Interviewer: The target is a sigma-70 family RNA polymerase sigma factor from an uncultured Bacteroides species, possibly a single domain of it.

Target sequence: MINLILWRCTKKNLSYQDVEKEYEAADLQDFIDKLINELPLRCQEIFNMSRKQNLSYKEIAQSLQISEKTVENQINTALEYLKKNLLLLIAFM

Starting minibinder sequence: DLEEIVEEGLEIFKEFIEEGIENPSTRRVLLEFLDEMKEEVKKIIKRNPKKSKKALAKLGFIFFRLLRFVGSGPKAREAAEEAFEKFLEALQ

Here is the predicted structure of the unmutated complex.
Amino acid sequence: MINLILWRCTKKNLSYQDVEKEYEAADLQDFIDKLINELPLRCQEIFNMSRKQNLSYKEIAQSLQISEKTVENQINTALEYLKKNLLLLIAFM
Amino acid sequence: DLEEIVEEGLEIFKEFIEEGIENPSTRRVLLEFLDEMKEEVKKIIKRNPKKSKKALAKLGFIFFRLLRFVGSGPKAREAAEEAFEKFLEALQ
């Protein structure tokens, strides 16, 4: 069912946002969104600049007037947090 | 064999990480995540083979969402979409 829905959306030139709506019938998307909202505000800001504005780490660093290393550290810390919580979810699947 | 299908699917995500994630330390974090996920997936398959395809589709979706977070530029986004589509095809 899910694979067929995703396949049909892709073949009909629907956006991946439309695919996400079909998939969001499950609590999984809400869980990921909650994890993102639990990140420190600086981490959320950096993720939004990367995700919504397609900015590289260098561009984010320039925009926020911080080092690329600081951007890198913030992203990796956030990924470790997401990893920990998502691996717990996977273990209960 | 479902384990072989999963290993092929995870290889698709590994290739995306190696080619689509520019920052070396972020690539390393994601590759470590993939390795740990592989071990948990093997446990899921052994516990409940009948439910594994649905669970694996959900895992692929999670990882696809994470890769969209850290991939920058149109090229990385396109590669992540292709990786997810191929992963779903492998599960069929």

Everything said here about binding, structures and outcomes alike, comes from computational prediction rather than measurement.

What does T26V do in the first trial?

Designer: It is expected to reduce affinity. Thr26, in the binder's second helix, hydrogen-bonds to the target's Tyr57 and Asn76. Valine is nearly the same shape but has no hydroxyl, and it merely rests against Tyr57. The lost hydrogen bonds are the likely cost, so threonine stays.

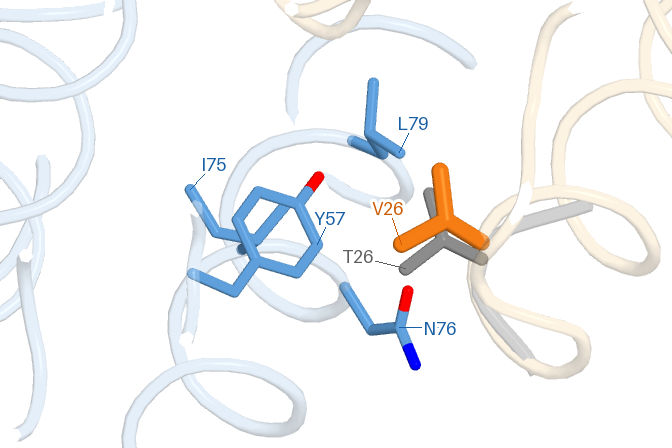
T26V near target Tyr57, Ile75, Asn76 and Leu79, with the old side chain gray, the new one orange and target residues blue. Only one of the repeated predictions is pictured each time, with dashes for its possible hydrogen bonds; the description keeps to bonds found in a majority of the models.

Interviewer: And L30W, a turn along that helix?

Designer: It ranks lower than the parent. Tryptophan touches the target's Leu79 just as leucine does, but the binder shifts, and the backbone of its Phe69 loses a hydrogen bond to target Ser50. The larger ring probably cannot fit without displacing the binder.

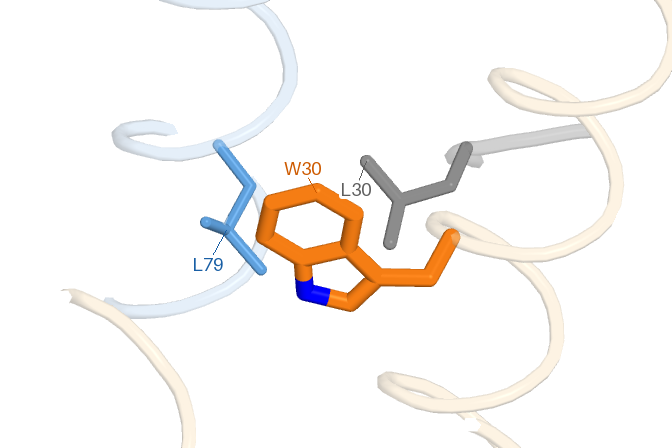
L30W beside target Leu79.

Interviewer: What about E81S?

Designer: It scores level with the parent. Position 81 lies in the binder's fourth helix, and neither glutamate nor serine has a lasting contact with the target there. The parent is unchanged.

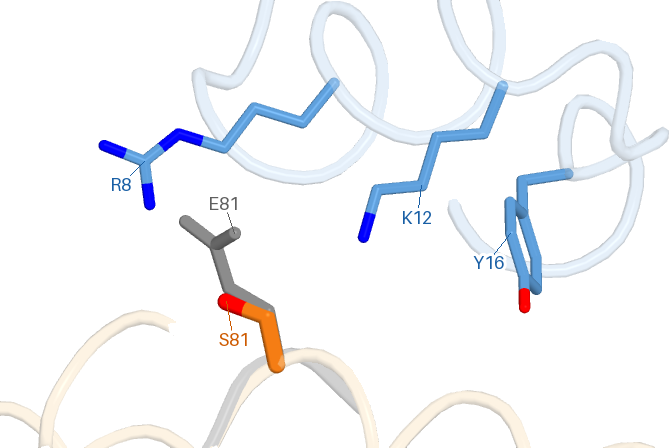
E81S with target Arg8, Lys12 and Tyr16.

Interviewer: Suppose E81A is paired with E89N.

Designer: The pair is predicted to be tolerated, with no gain. The binder's Ala81 and Glu85 now touch target Tyr16, and its Ile44 reaches Met93, while position 89 stays uninvolved. Added contacts do not always improve a design, and neither mutation is kept.

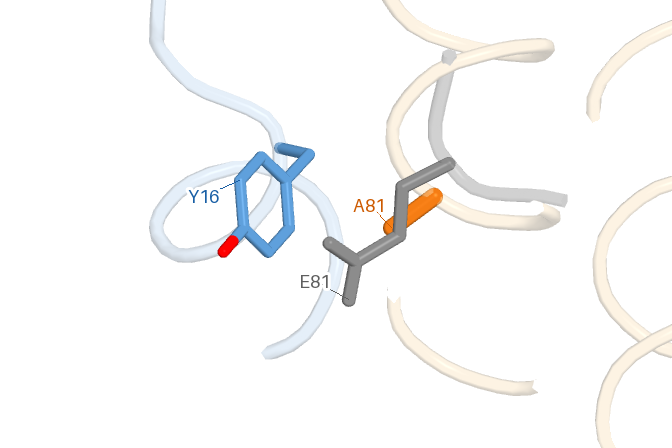
E81A next to target Tyr16.

Interviewer: How do K58R, F61Q and E81S fare together?

Designer: They rank about the same as the parent, which stays. In the binder's third helix, Lys58 lies against target Leu28 and Met93, whereas arginine retains only Met93. Position 61 trades target Glu20 for Ala25, Ser81 again has no steady partner, and the binder moves. This area seems able to rearrange at little cost.

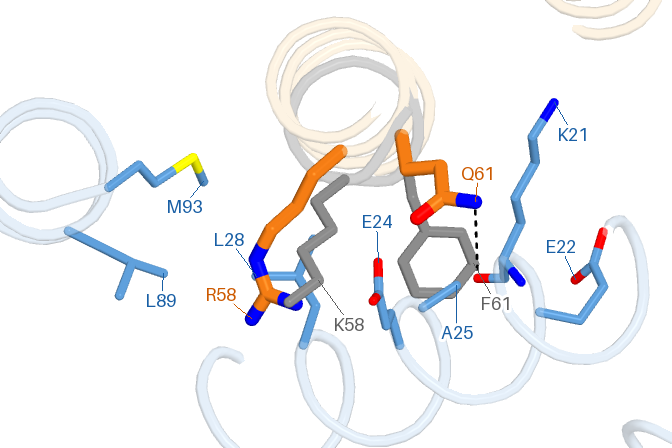
K58R and F61Q among target residues including Glu24, Ala25, Leu28 and Met93.

Interviewer: What happens with N23S and V29T?

Designer: That design is predicted to bind worse. In the loop before the binder's second helix, Ser23 gains a hydrogen bond to target Glu72 but loses asparagine's contact with Tyr57. Thr29 hydrogen-bonds to target Glu80, giving up valine's contacts with Asn76 and Leu79. The new bonds may not repay the lost packing, though either mutation could be responsible.

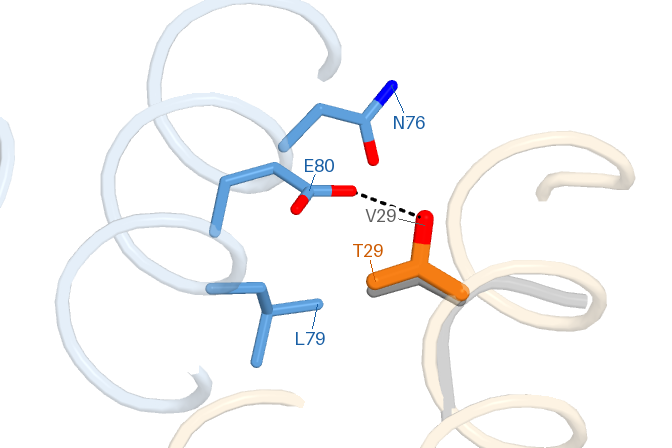
V29T with target Asn76, Leu79 and Glu80.

Interviewer: And S25H by itself?

Designer: It scores below the parent. Ser25, at the start of the binder's second helix, hydrogen-bonds to target Glu72 and Asn76. With histidine, the complex cannot be modelled reliably, so its contacts are unknown. A ring may be too big for a spot that suits a small hydroxyl.

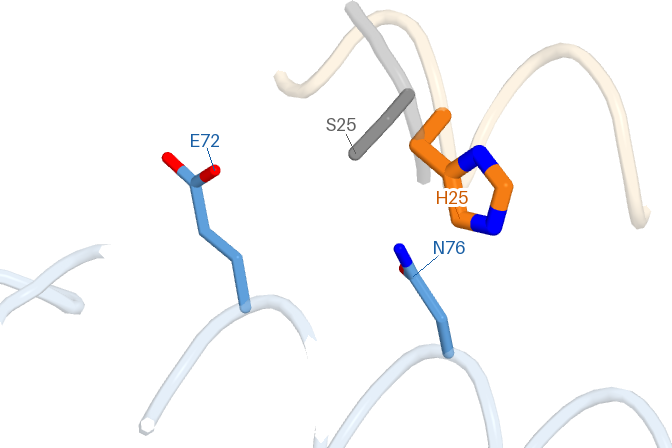
S25H near target Glu72 and Asn76.

Interviewer: What comes of I62W with V70W?

Designer: They are expected to reduce affinity sharply. In the binder's third helix, Ile62 nestles against target Leu28 and Leu86, and Val70 against Leu79. The tryptophan version has no trustworthy predicted placement. Overcrowding is plausible, but I cannot assign it to one position.

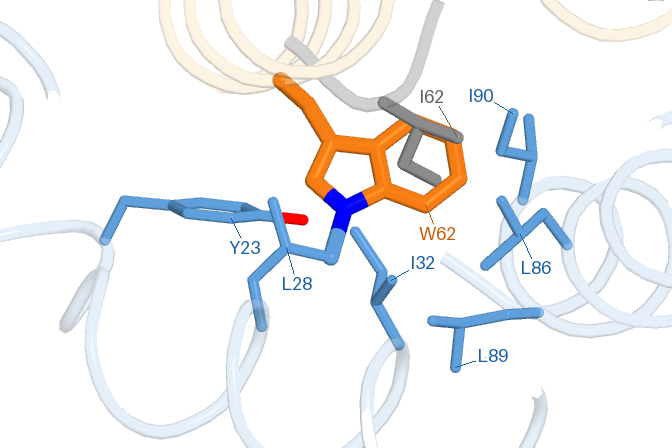
I62W amid target residues including Leu28, Ile32, Leu86 and Ile90.

Interviewer: Take E40F, F69H and V70A.

Designer: The combination ranks lower. In the binder's second helix, Phe40 extends glutamate's contact with target Ile90 to Leu87 and Ala91. His69 still meets target Phe47 and Arg51, but swaps Ile36 for Ile32 and loses the backbone hydrogen bond to Ser50. Ala70 still touches Leu79. Changes around 69 and 70 may outweigh the added packing at 40, but no mutation is isolated.

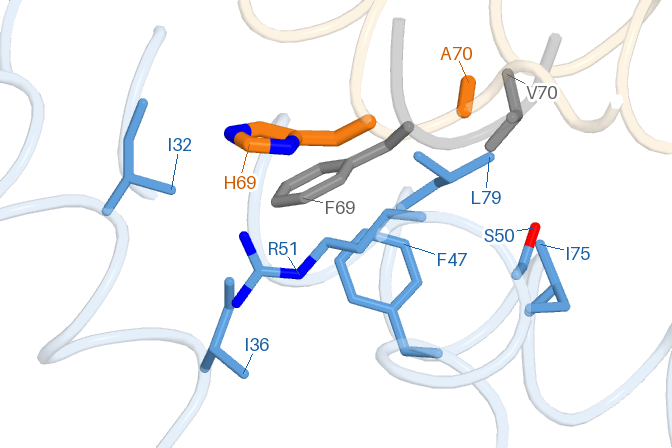
F69H and V70A with target residues including Phe47, Ser50, Arg51 and Leu79.

Interviewer: Where do N23E, E40I and R65N leave things?

Designer: They score about even with the parent and are not adopted. The binder's Glu23 hydrogen-bonds to target Tyr57 but sits near the like-charged Glu72. Ile40 retains the Ile90 contact. Asn65 touches target Leu28, giving up arginine's hydrogen bond to Gln29 and its proximity to the positive Arg51. As the binder shifts, its Thr26 bonds to Arg51 instead of Tyr57 and Asn76, and its Arg28 forms a salt bridge with Glu80. Gains and losses apparently cancel.

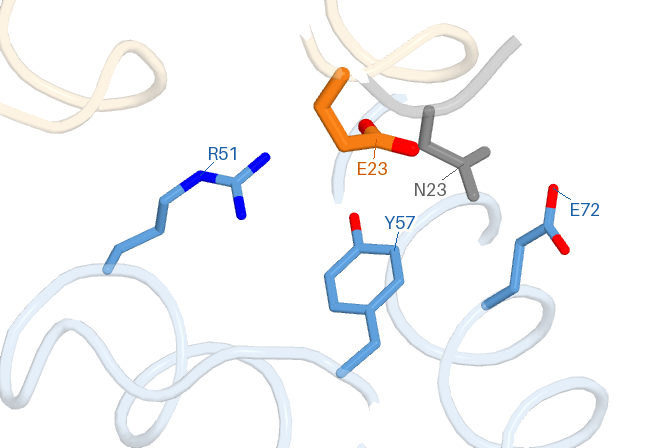
N23E with target Arg51, Tyr57 and Glu72.

Interviewer: What about F33A, E40I and E89N?

Designer: Together they are predicted to be damaging. Phe33, in the binder's second helix, spans target Lys83, Leu86 and Leu87, while alanine reaches only Lys83. The binder repositions, with Ile40 meeting target Leu87 and Asn89 hydrogen-bonding to Asn13. E40I and E89N have each appeared in neutral combinations, so the missing ring is the leading suspect.

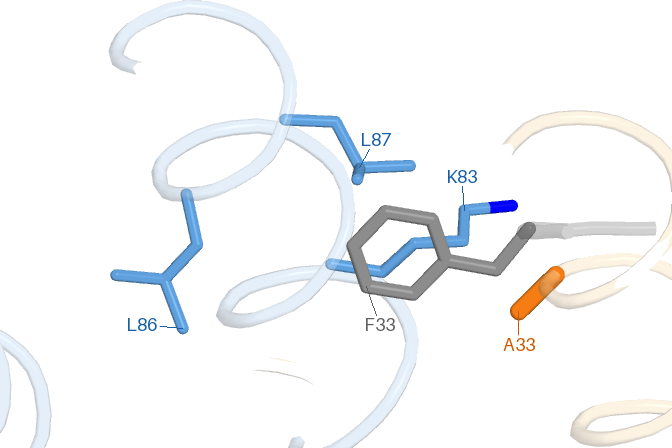
F33A facing target Lys83, Leu86 and Leu87.

Interviewer: How does F69S do alone?

Designer: It is expected to enhance affinity, and it becomes the parent. Near the end of the binder's third helix, serine gives up phenylalanine's contact with target Ile36 but keeps Phe47, Arg51 and the backbone hydrogen bond to Ser50. It also gains a backbone-to-backbone hydrogen bond with Arg51. A small, neutral side chain may let the main chains approach more comfortably.

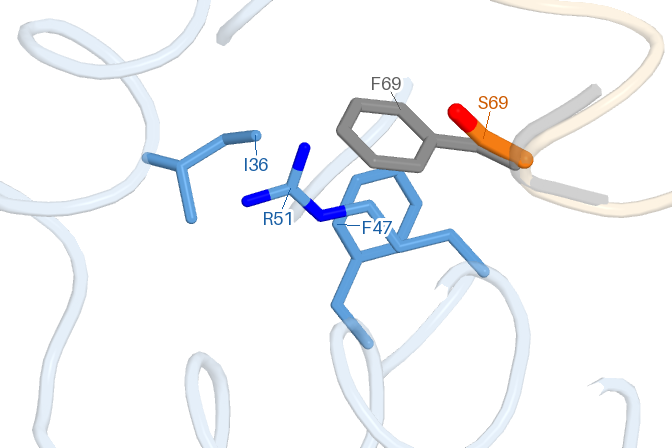
F69S with target Ile36, Phe47 and Arg51.

Interviewer: And V70L next door?

Designer: It ranks alongside the new parent, so valine stays. Leucine touches target Leu79 as valine does. The binder shifts, parting its Phe33 from target Leu87 and breaking Ser69's backbone bonds to Ser50 and Arg51. The contacts do not explain why this costs nothing, and it suggests those bonds are not the whole of serine's advantage.

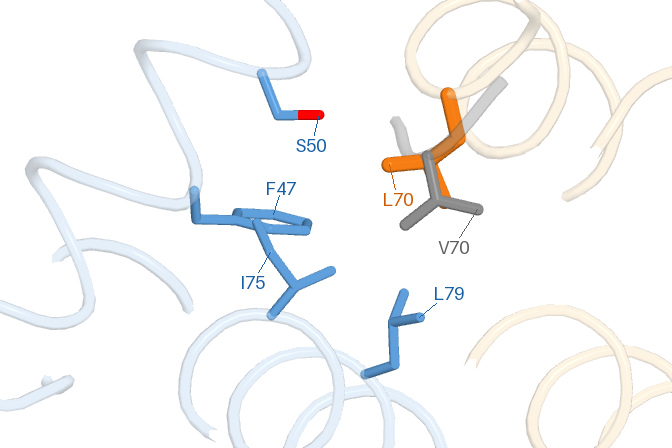
V70L with target Phe47, Ser50, Ile75 and Leu79.

Interviewer: What do F33L, S69D and E85Q give?

Designer: A design predicted to bind much worse. The binder's Leu33 no longer reaches target Leu86. Asp69 loses the backbone bond to Arg51 and puts a charge beside the nonpolar Phe47. Gln85 drops glutamate's salt bridge with target Arg8. Any of these could contribute, and a new salt bridge from binder Arg65 to target Asp33 does not rescue the design.

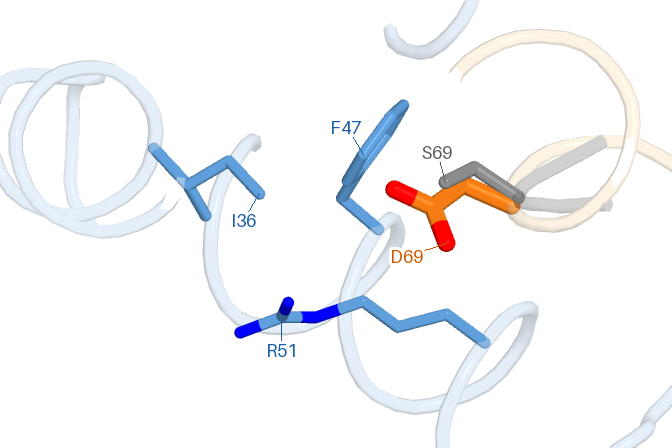
S69D with target Ile36, Phe47 and Arg51.

Interviewer: How about K58L with R65I?

Designer: The pair scores above the parent and replaces it. In the binder's third helix, Lys58 had been touching target Glu24 and Leu28, while leucine settles against Leu28, Leu89 and Ile90. Ile65 exchanges arginine's hydrogen bond to Gln29 for contact with Leu28 and Ile32. The binder shifts, bringing its Phe33 to target Leu82 and its Ile44 to Met93. This oily patch probably suits nonpolar side chains better than charged ones, though the credit belongs to the pair.

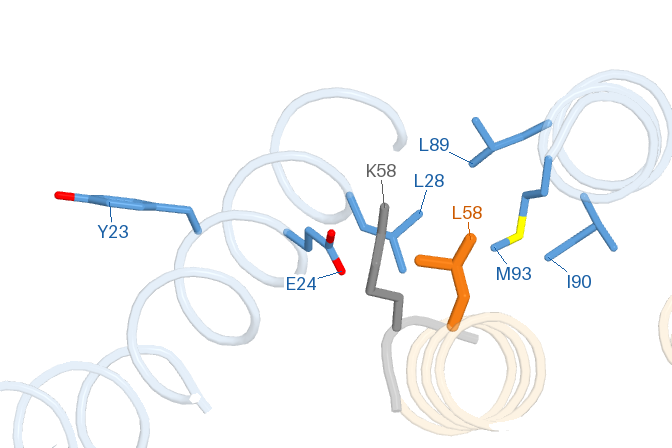
K58L among target residues including Glu24, Leu28, Leu89 and Ile90.

Interviewer: What is the outcome for E22D, E40Q and F61R?

Designer: They are predicted to be advantageous, and all three are carried forward. Binder loop position 22 has no steady contact either way. Gln40 rests on target Ile90, which glutamate only grazed, and Arg61 keeps phenylalanine's contacts with Ala25 and Leu28. Elsewhere, binder Arg77 gains a hydrogen bond to target Ser50, while Lys54 loses a salt bridge to Glu24 and Ser69 its backbone bond to Arg51. Removing a charge beside Ile90 may help, but the contacts single out no cause.

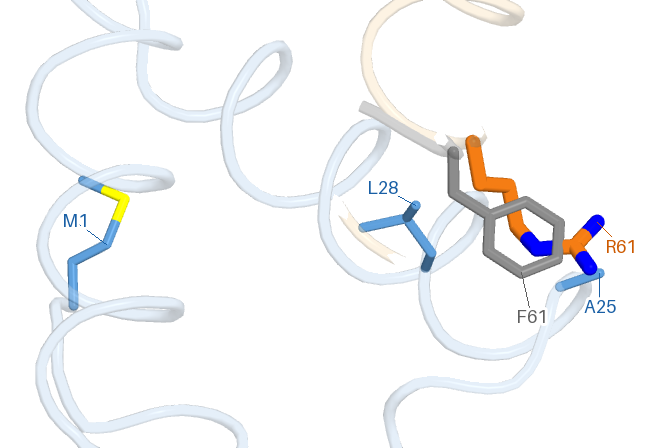
F61R with target Met1, Ala25 and Leu28.

Interviewer: And N23S, M37L and N48K?

Designer: They rank below this parent. The binder's Ser23 keeps Tyr57 and the hydrogen bond to Glu72, and Lys48, in a loop, gains a bond to the backbone of target Met93. However, Met37 in the second helix lies across target Leu86, Leu87 and Ile90, whereas leucine only brushes the last two. Binder Phe33 and Ile44 lose contacts too. Leucine's shorter reach is a plausible cause, though not an isolated one.

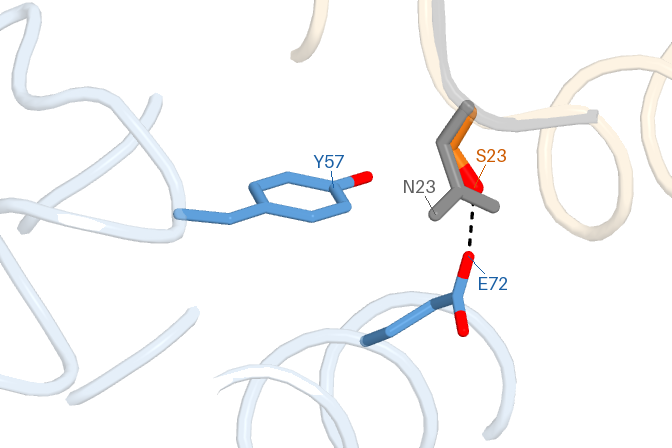
N23S with target Tyr57 and Glu72, the old binder laid onto the new pose.

Interviewer: What if T26V, V29T and N48K are combined?

Designer: That is expected to reduce affinity. The binder's Val26 touches target Tyr57 and Ile75 but again forfeits threonine's hydrogen bonds. Thr29 bonds to Asn76 and loses Glu80, and Lys48 again bonds to the Met93 backbone. Binder Ser25 also loses its bond to Glu72, and Arg77 one to Ser50. Since T26V ranks lower alone, it probably contributes here.

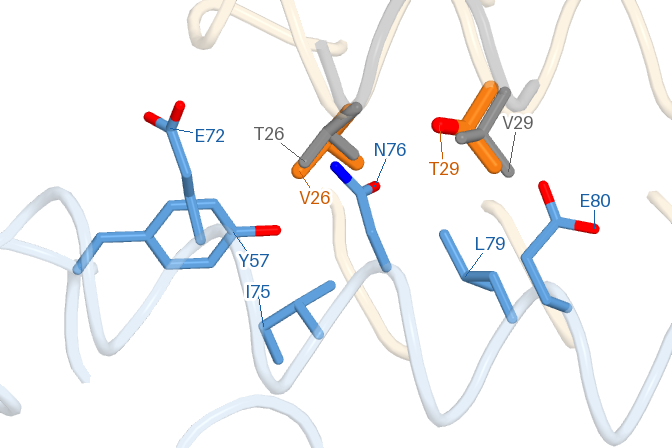
T26V and V29T with target residues including Tyr57, Ile75, Asn76 and Glu80.

Interviewer: What about M37L with R77K?

Designer: They score far below the parent. Leu37 again only skims target Leu87 and Ile90. Arg77, in the binder's fourth helix, hydrogen-bonds to target Asn54 and to both the side chain and backbone of Ser50, while lysine holds only Asn54. Lysine preserves the charge but lacks arginine's broad, multi-donor head. Binder Asn23 also loses its bond to Glu72. Both mutations may contribute.

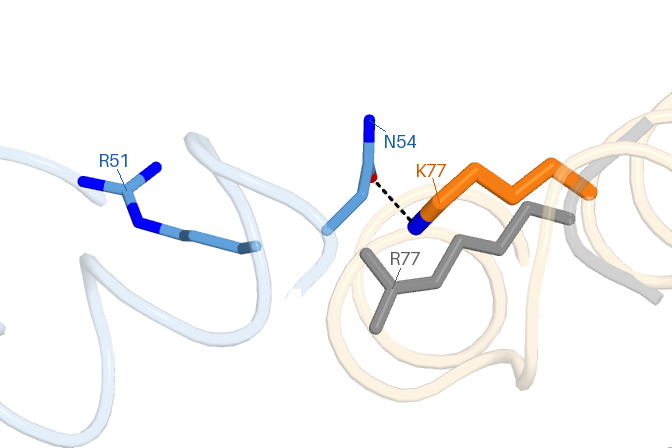
R77K with target Arg51 and Asn54, the old binder laid onto the new pose.

Interviewer: Which design is best overall?

Designer: The one carrying F69S, K58L, R65I, E22D, E40Q and F61R. It ranks far higher than the starting design, and its interface is predicted with confidence.

Its sequence: DLEEIVEEGLEIFKEFIEEGIDNPSTRRVLLEFLDEMKEQVKKIIKRNPKKSKKALALLGRIFFILLRSVGSGPKAREAAEEAFEKFLEALQ

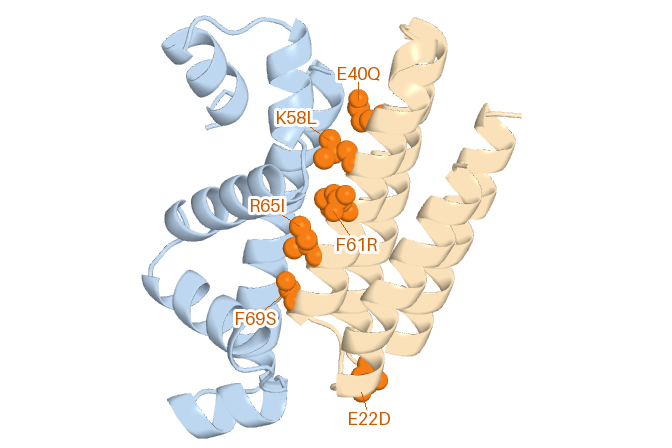
The whole final complex, target pale blue and binder pale orange, with side chains that differ from the start as orange spheres.

Interviewer: What does this target want from a binder?

Designer: The predictions favor a nonpolar core with polar anchors at its edge. Binder Phe33 and Met37 cover the target helix running from Leu82 to Ile90, while Leu58, Ile62 and Ile65 gather around target Leu28 and reach Ile32, Leu86 and Leu89. Val29 and Leu30 cover target Leu79.

At the edge, they favor small hydroxyl side chains at binder positions 25 and 26, bonding to target Glu72, Asn76 and Tyr57, with Asn23 alongside. They also favor a small, neutral residue at 69 and arginine at 77, both facing target Ser50. Gln40 and Arg61 belong to the best design, although their separate effects are unknown, and positions 81 and 89 look permissive.

The predictions argue against tryptophan at 30, histidine at 25 and removing the hydroxyl at 26. On evidence from combined mutations only, they also disfavor tryptophans at 62 and 70, smaller or shorter side chains at 33 and 37, threonine at 29, aspartate at 69 and lysine at 77.